# Mutating a minibinder against a polyketide cyclase

The target is a polyketide cyclase from Actinomycetota.

Target sequence: MIELQESREIACPAARVWAVVADYGQDPRWREGVETMVPSPEGIVGVGTTTAEVMRFAGRTYRNGGEVVRVEPGRSFGWRTTSGIDAEGGRLVEPLGADRCRFTFQVRVTPRATSERLLEPVLRWLLRRSIRADLRRLAALCGS

Starting binder sequence: SSSSSSSSESESQRRFRELFERFRRARESGDKDAILSVVAELFRAAEAAKDDPDERRFYKEQLARQFRQ

Co-folded model of the target and the binder:
Amino acid sequence: MIELQESREIACPAARVWAVVADYGQDPRWREGVETMVPSPEGIVGVGTTTAEVMRFAGRTYRNGGEVVRVEPGRSFGWRTTSGIDAEGGRLVEPLGADRCRFTFQVRVTPRATSERLLEPVLRWLLRRSIRADLRRLAALCGS
Amino acid sequence: SSSSSSSSESESQRRFRELFERFRRARESGDKDAILSVVAELFRAAEAAKDDPDERRFYKEQLARQFRQ
């Protein structure tokens, strides 16, 4: 099982980061590996929002269904997959002042394929590196 | 008794060792394209080895060495 929590301070108001990270339709703008992401309904997440995602990771294509299972408006939400990879996670935005916040990306992945279990340490390392790069892209997207 | 006197390593095991060495160097370089290329090869190697207990064990040993000091 891979469990990661990565954080980054972003030089912009928490509401601006929330408007991006709580709107799954914007994921391709900052998550590099996401080819398509279609939330239903569109817009800011609510409990029961579903997602259809096509993403690439570690040279492989993944087709994931997901569902939002909790929301604290303006602050955090949690999700789980309903098809594809076995994963759950959360996104949290914490104000640090009027023009600064901390964003946290949480993910827990349970590899099911034997090849993925064999490579778990590599996948963990690569996933952590990928998330950190995505957080840098998010910061650039929001702080301009 | 030629240059290959060692009996502890198969052709696939030698390929894994070389591939994991490439992964180590790619990680040290920080080159994203090199890293993804090697990881794709690591996946293909894992798929090829997944149903062979001896190859799985060797693969795990190589991984452990990658993340040891």
């Amino acid at each position: 099982m891979i469990e990661l929590q990565e954080s980054r301070e972003i030089a912009c108001p928490a509401a601006r980061v929330w408007a991006v990270v709580a709107d799954y339709g914007q994921d391709p703008r900052w998550r590099e590996g996401v080819e398509t992401m279609v939330p239903s309904p569109e817009g800011i997440v609510g409990v029961g929002t579903t997602t259809a995602e096509v993403m690439r990771f570690a040279g492989r294509t993944y087709r994931n269904g997901g569902e939002v299972v909790r929301v604290e408006p303006g602050r955090s939400f949690g999700w789980r997959t309903t098809s594809g990879i076995d994963a759950e996670g959360g996104r949290l935005v914490e104000p640090l002042g009027a023009d600064r916040c901390r964003f946290t990306f949480q993910v827990r992945v349970t590899p099911r394929a034997t090849s993925e279990r064999l490579l778990e340490p590599v996948l963990r390392w690569l996933l952590r590196r990928s998330i950190r790069a995505d957080l840098r892209r998010l910061a650039a997207l929001c702080g301009s | 008794s030629s240059s290959s006197s060692s009996s502890s390593e198969s052709e696939s095991q030698r390929r894994f060792r070389e591939l994991f060495e490439r992964f180590r160097r790619a990680r040290e370089s920080g080159d994203k394209d090199a890293i993804l290329s090697v990881v794709a090869e690591l996946f293909r190697a894992a798929e090829a080895a997944k149903d062979d207990p001896d190859e799985r064990r060797f693969y795990k040993e190589q991984l452990a060495r990658q993340f040891r000091q």

All structures and effects on binding described here come from computational prediction, and none has been measured in a laboratory.

## 1. A46W

A46W leaves predicted affinity about the same, so the starting design remains the running best. In the binder's third helix, tryptophan rests against target S115 and L118 just as alanine does. Elsewhere, binder F23, L42 and K50 lose touch with target W125, L119 and T114, respectively. The large ring seems to be accommodated through adjustments that bring no net benefit.

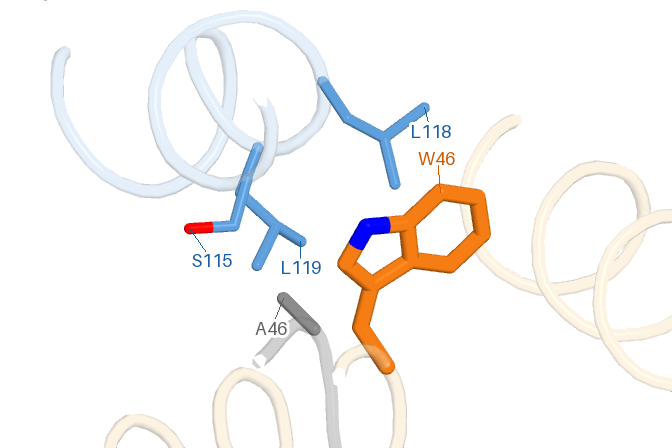
A46W beside target S115, L118 and L119, with the old side chain in gray, the new one in orange and target residues in blue. These views use one predicted model apiece and draw its polar contacts as dashes; the discussion ignores those that don't recur across predictions.

## 2. K32T

With K32T, predicted affinity increases, and this variant becomes the running best. The lysine, early in the binder's third helix, forms a salt bridge with target E32; threonine instead hydrogen-bonds to target R129. The backbone of binder G30 already engages that arginine, so a short hydroxyl-bearing side chain may secure it more usefully than a flexible lysine holds the glutamate.

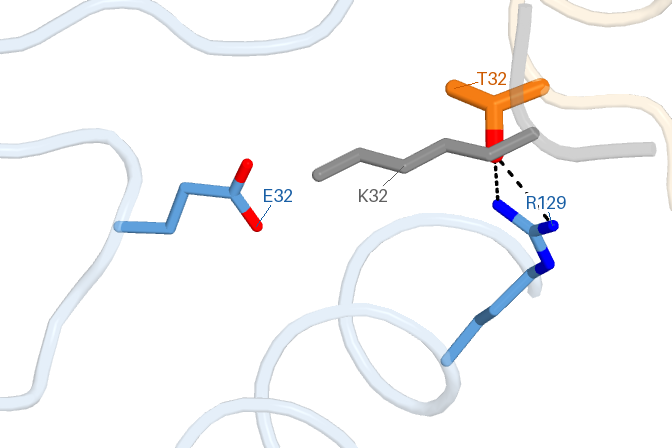
K32T with target E32 and R129.

## 3. A46F

A46F makes predicted binding much weaker and is discarded. Phenylalanine keeps alanine's contacts with target S115 and L118 and also reaches L119, while binder Y59 loses contact with target L118. Size alone cannot explain the result, since the larger tryptophan is tolerated in the starting design. Ring shape may matter, but the contacts do not settle this.

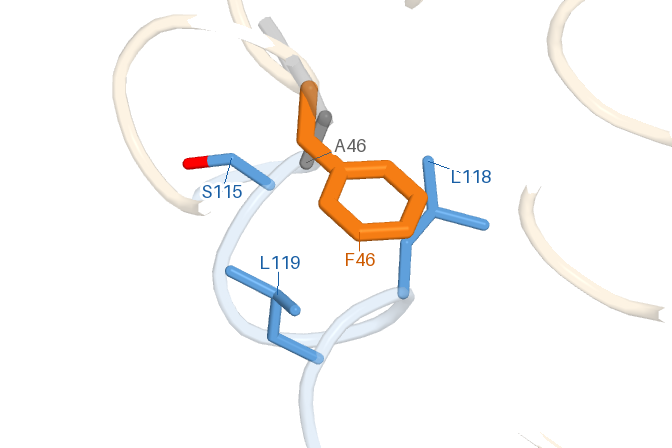
A46F beside target S115, L118 and L119.

## 4. S10R + F23Q

Predicted binding is stronger with S10R + F23Q, and both mutations join K32T in the running best. Binder position 10 lies in a loop and has no lasting target contact either way. In the second helix, F23 lies against target V122 and W125, whereas the more polar glutamine retains only V122. These contacts do not explain the gain, and neither mutation can be credited alone.

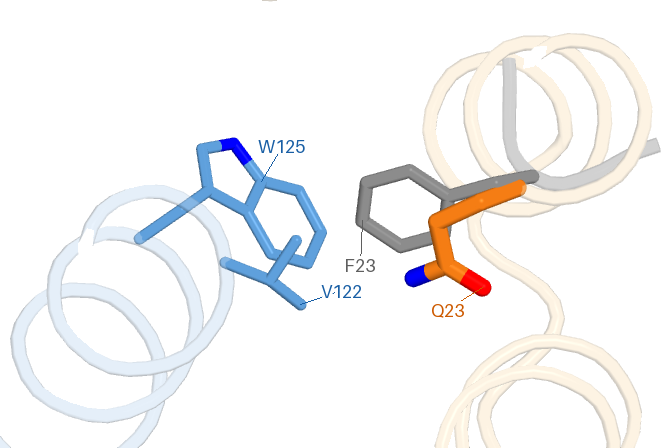
F23Q with target V122 and W125.

## 5. Q23Y + Y59F

Q23Y + Y59F decreases predicted affinity, and neither mutation is kept. Binder position 23 still meets target V122, and position 59, in the fourth helix, still meets target L118 and L119 without its hydroxyl. Binder A46 gains target L119, but binder F67 loses V122 and W125. That loss of aromatic packing may account for the decline, although it cannot be assigned to either mutation.

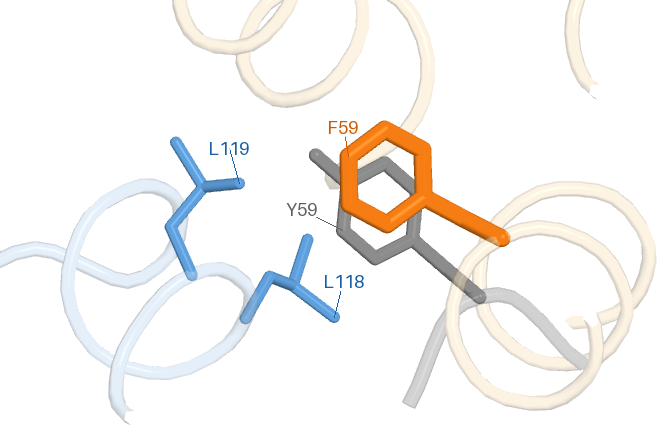
Y59F against target L118 and L119.

## 6. R56D

Predicted affinity decreases sharply with R56D, so arginine stays. From the binder's fourth helix, R56 leans on target L118, which aspartate only grazes. Arginine's long hydrocarbon stem probably covers the leucine in a way that a short carboxylate side chain cannot. The reversal of charge may also contribute.

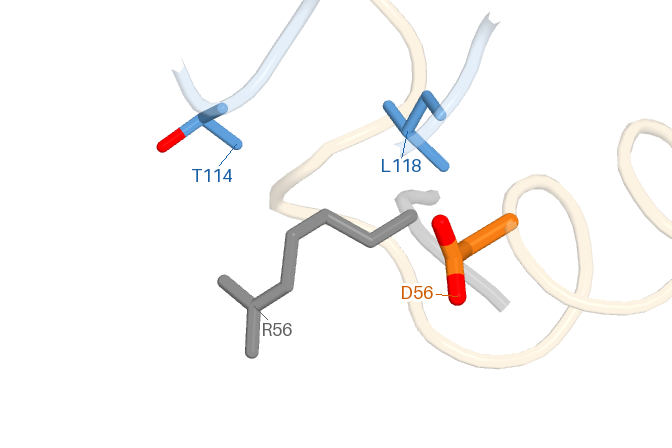
R56D near target T114 and L118.

## 7. Q23Y + L63Q

Q23Y + L63Q leaves predicted binding essentially unchanged, and the running best stands. Tyrosine adds target W125 to the existing V122 contact. In the binder's fourth helix, L63 touches only target V122, while glutamine hydrogen-bonds to the target backbone at L118 and V122 and lies against L119, P121 and V122.

Binder I35, L36 and V39 also gain target R129, L126 and V122, respectively, while binder L36 loses target A58 and binder L42 loses target L119. The new hydrogen bonds may merely repay the cost of taking an amide out of water, or the two mutations may offset each other.

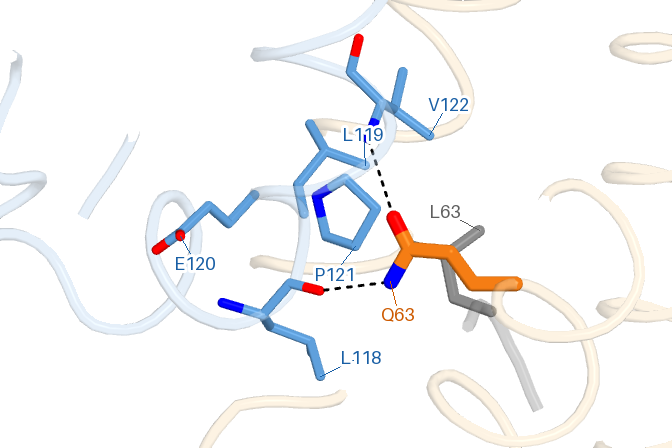
L63Q among target L118, L119, E120, P121 and V122.

## 8. S37A + Q69D

Predicted affinity holds steady with S37A + Q69D, and the pair is not carried forward. Neither binder position 37, in the third helix, nor position 69, at the chain's end, touches the target consistently before or after mutation. A neutral result fits their place outside the interface.

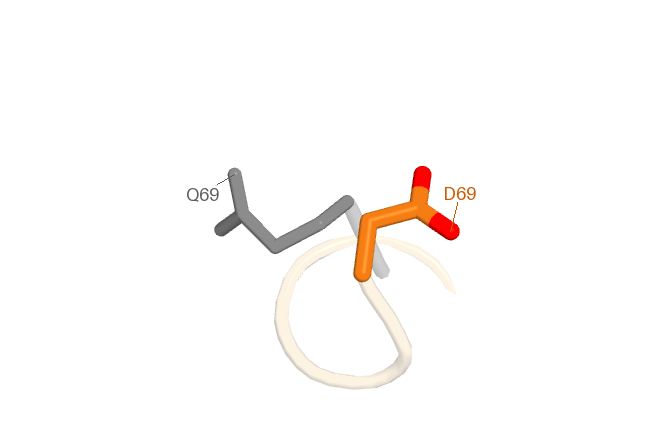
Q69D, with no target residue near enough to be drawn.

## 9. F67Y

F67Y weakens predicted binding and is set aside. At this position in the binder's fourth helix, either ring sits against target P121, V122 and W125, and in the variant binder A46 also reaches target L119. No lost contact explains the decline. A plausible cause is that this largely nonpolar patch offers the added hydroxyl no good partner.

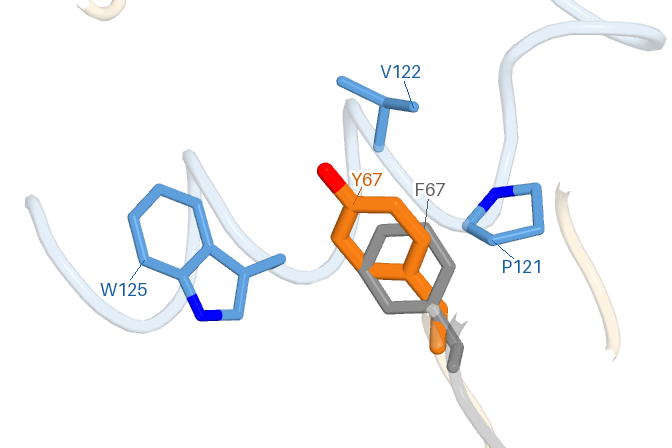
F67Y against target P121, V122 and W125.

## 10. G30P

With G30P, predicted affinity decreases, so glycine is retained. Both residues make a backbone hydrogen bond to target R129 from the loop between the binder's second and third helices, leaving the result unexplained by contacts. Proline restricts backbone angles far more than glycine and may strain this turn.

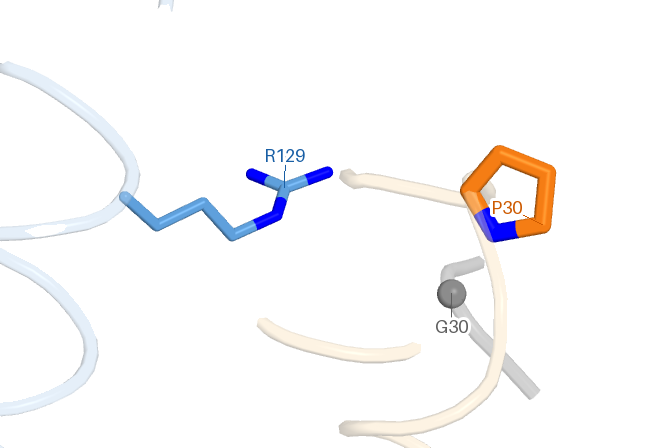
G30P beside target R129.

## 11. L63F

Predicted binding is weaker for L63F, which is not kept. Leucine touches target V122 alone, whereas phenylalanine spreads across target L118, L119, P121 and V122. Meanwhile, binder L42 loses its contact with V122. The ring may crowd a well-fitted part of the interface, gaining its broader footprint at a neighbor's expense.

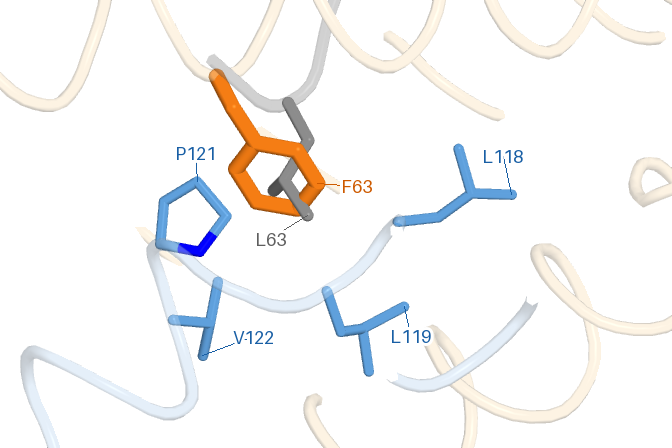
L63F among target L118, L119, P121 and V122.

## 12. A40S + F67P

A40S + F67P greatly decreases predicted affinity and is discarded. Binder position 40, in the third helix, has no persistent target contact in either form. Proline at 67 gives up the phenylalanine's contacts with target P121, V122 and W125, and binder L63 loses V122, although binder Q69 now reaches W125. Replacing the ring with a helix-breaking residue is the likelier cause, but an effect of A40S cannot be excluded.

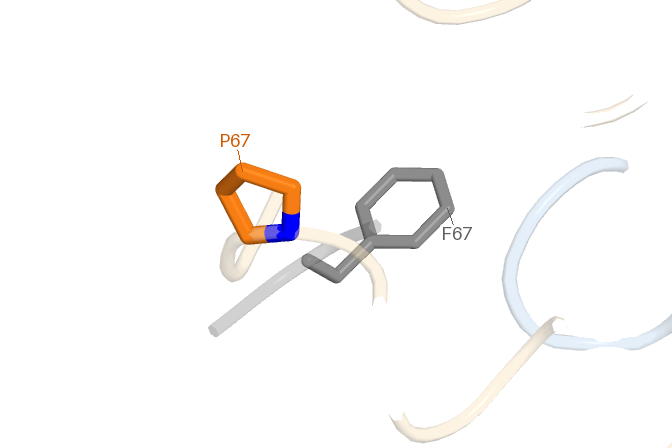
F67P, with the old binder superimposed on the new pose and no target residue close enough to be drawn.

## 13. F43W

Predicted binding becomes much weaker with F43W, so phenylalanine stays. In the binder's third helix, F43 nestles among target R60, E116, L119 and L123. The tryptophan variant cannot be placed reliably on the target, so its contacts are unknown. The site may fit a phenyl ring too closely to accept the larger indole.

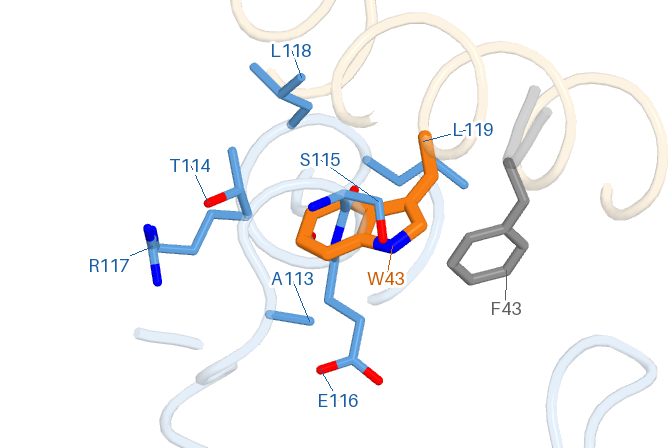
F43W overlaid on the earlier design's pose, with target residues A113 through L119.

## 14. L42F

L42F brings a large decrease in predicted affinity and is dropped. From the binder's third helix, leucine spans target L119 and V122, while phenylalanine keeps only L119. Binder A46 gains L119, but binder F43 loses contact with target E116, and binder E47 no longer rests against target S115. The rigid ring appears to disturb how this helix sits on the target.

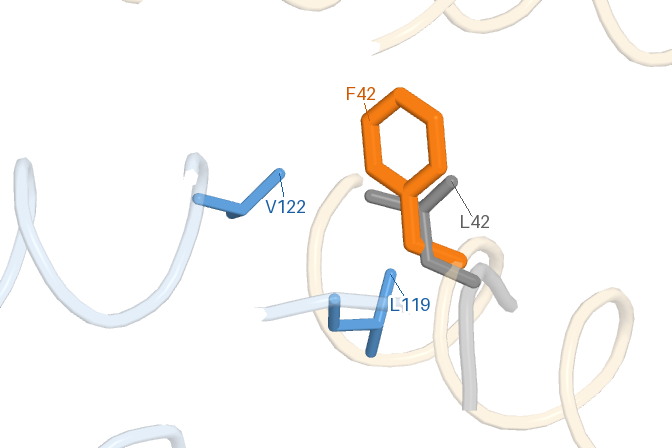
L42F with target L119 and V122.

## 15. L42Y

With L42Y, predicted binding is far weaker, and leucine remains. Tyrosine preserves the contacts with target L119 and V122, and binder A46 gains L119, but binder E47 loses both its hydrogen bond and its packing with target S115. Both aromatic replacements thus disturb E47, suggesting that bulk at position 42 unsettles the interface farther along the helix.

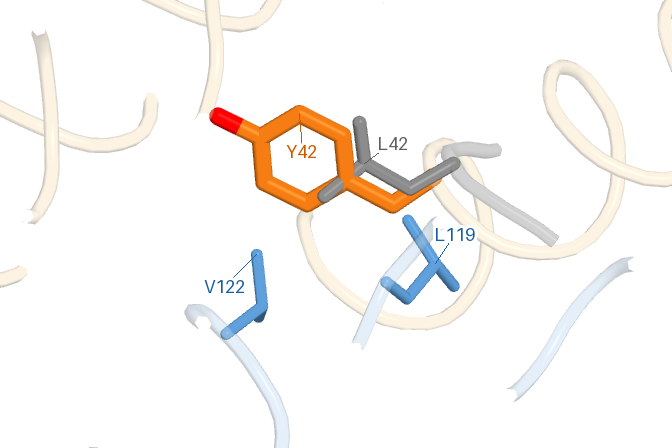
L42Y with target L119 and V122.

## 16. G30W + A46Y

Predicted affinity decreases steeply for G30W + A46Y, and neither mutation is kept. In the running best, G30 hydrogen-bonds through its backbone to target R129, and A46 touches target S115 and L118. The variant yields no trustworthy bound arrangement to compare. Given the results for G30P and A46F, either a strained loop or an ill-fitting ring could be responsible.

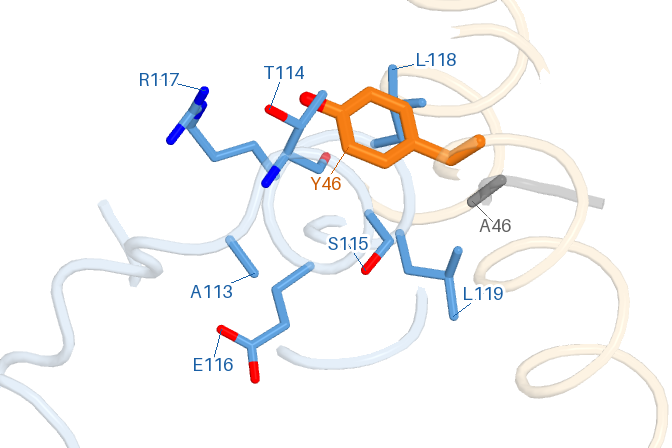
A46Y overlaid on the earlier design's pose, with target residues A113 through L119.

## 17. V39D + F67R

V39D + F67R makes predicted binding much weaker, leaving the running best unchanged. Binder V39, in the third helix, only brushes target A58, L119, V122 and L126, while binder F67 covers target P121, V122 and W125. The variant's placement is too uncertain to assign contacts. Both mutations put charge opposite nonpolar surface, which is probably costly, but their effects cannot be separated.

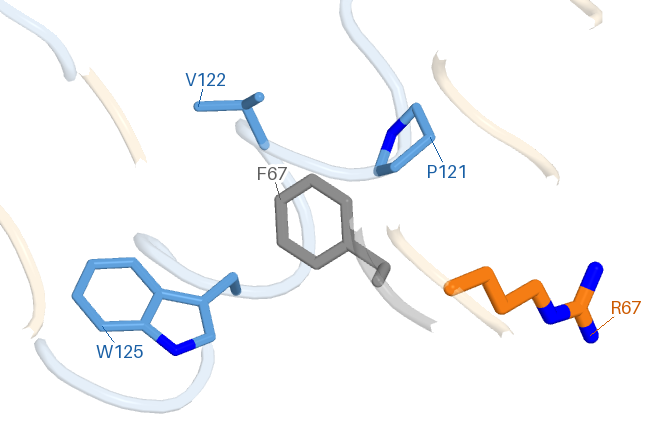
F67R overlaid on the earlier design's pose, with target P121, V122 and W125.

## The final design and what the predictions favor

The best design overall is variant 4, which carries S10R + F23Q + K32T and has stronger predicted binding than the starting design.

Final binder sequence: SSSSSSSSERESQRRFRELFERQRRARESGDTDAILSVVAELFRAAEAAKDDPDERRFYKEQLARQFRQ

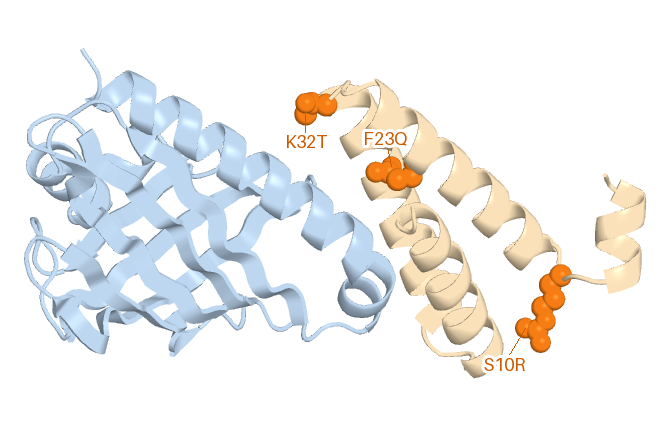
The whole final complex, with the target in pale blue, the binder in pale orange and side chains that differ from the start as orange spheres.

The predictions favor a binder that covers the target's helical, nonpolar surface around L118, L119, P121, V122 and W125 with closely fitted side chains. On the binder, this means leucine at 42, phenylalanine at 43 and 67, and the long arginine at 56, supported by Y59. Alanine suffices at 46 and leucine at 63, although tryptophan at 46 is tolerated in the starting design, as is glutamine at 63 alongside Q23Y.

At the edges, the predictions favor hydrogen bonds: from binder T32 and the backbone of G30 to target R129, and apparently from binder E47 to target S115. Binder R10 and Q23 are favored as a pair, with their separate roles unresolved.

The predictions disfavor larger aromatic replacements at binder positions 42, 43 and 63, phenylalanine at 46, proline at 30, aspartate at 56 and tyrosine at 67. Paired mutations also suggest avoiding proline at 67 and charges opposite the nonpolar surface. On this target, a side chain that touches more residues does not necessarily increase predicted affinity, especially when its neighbors lose their own contacts.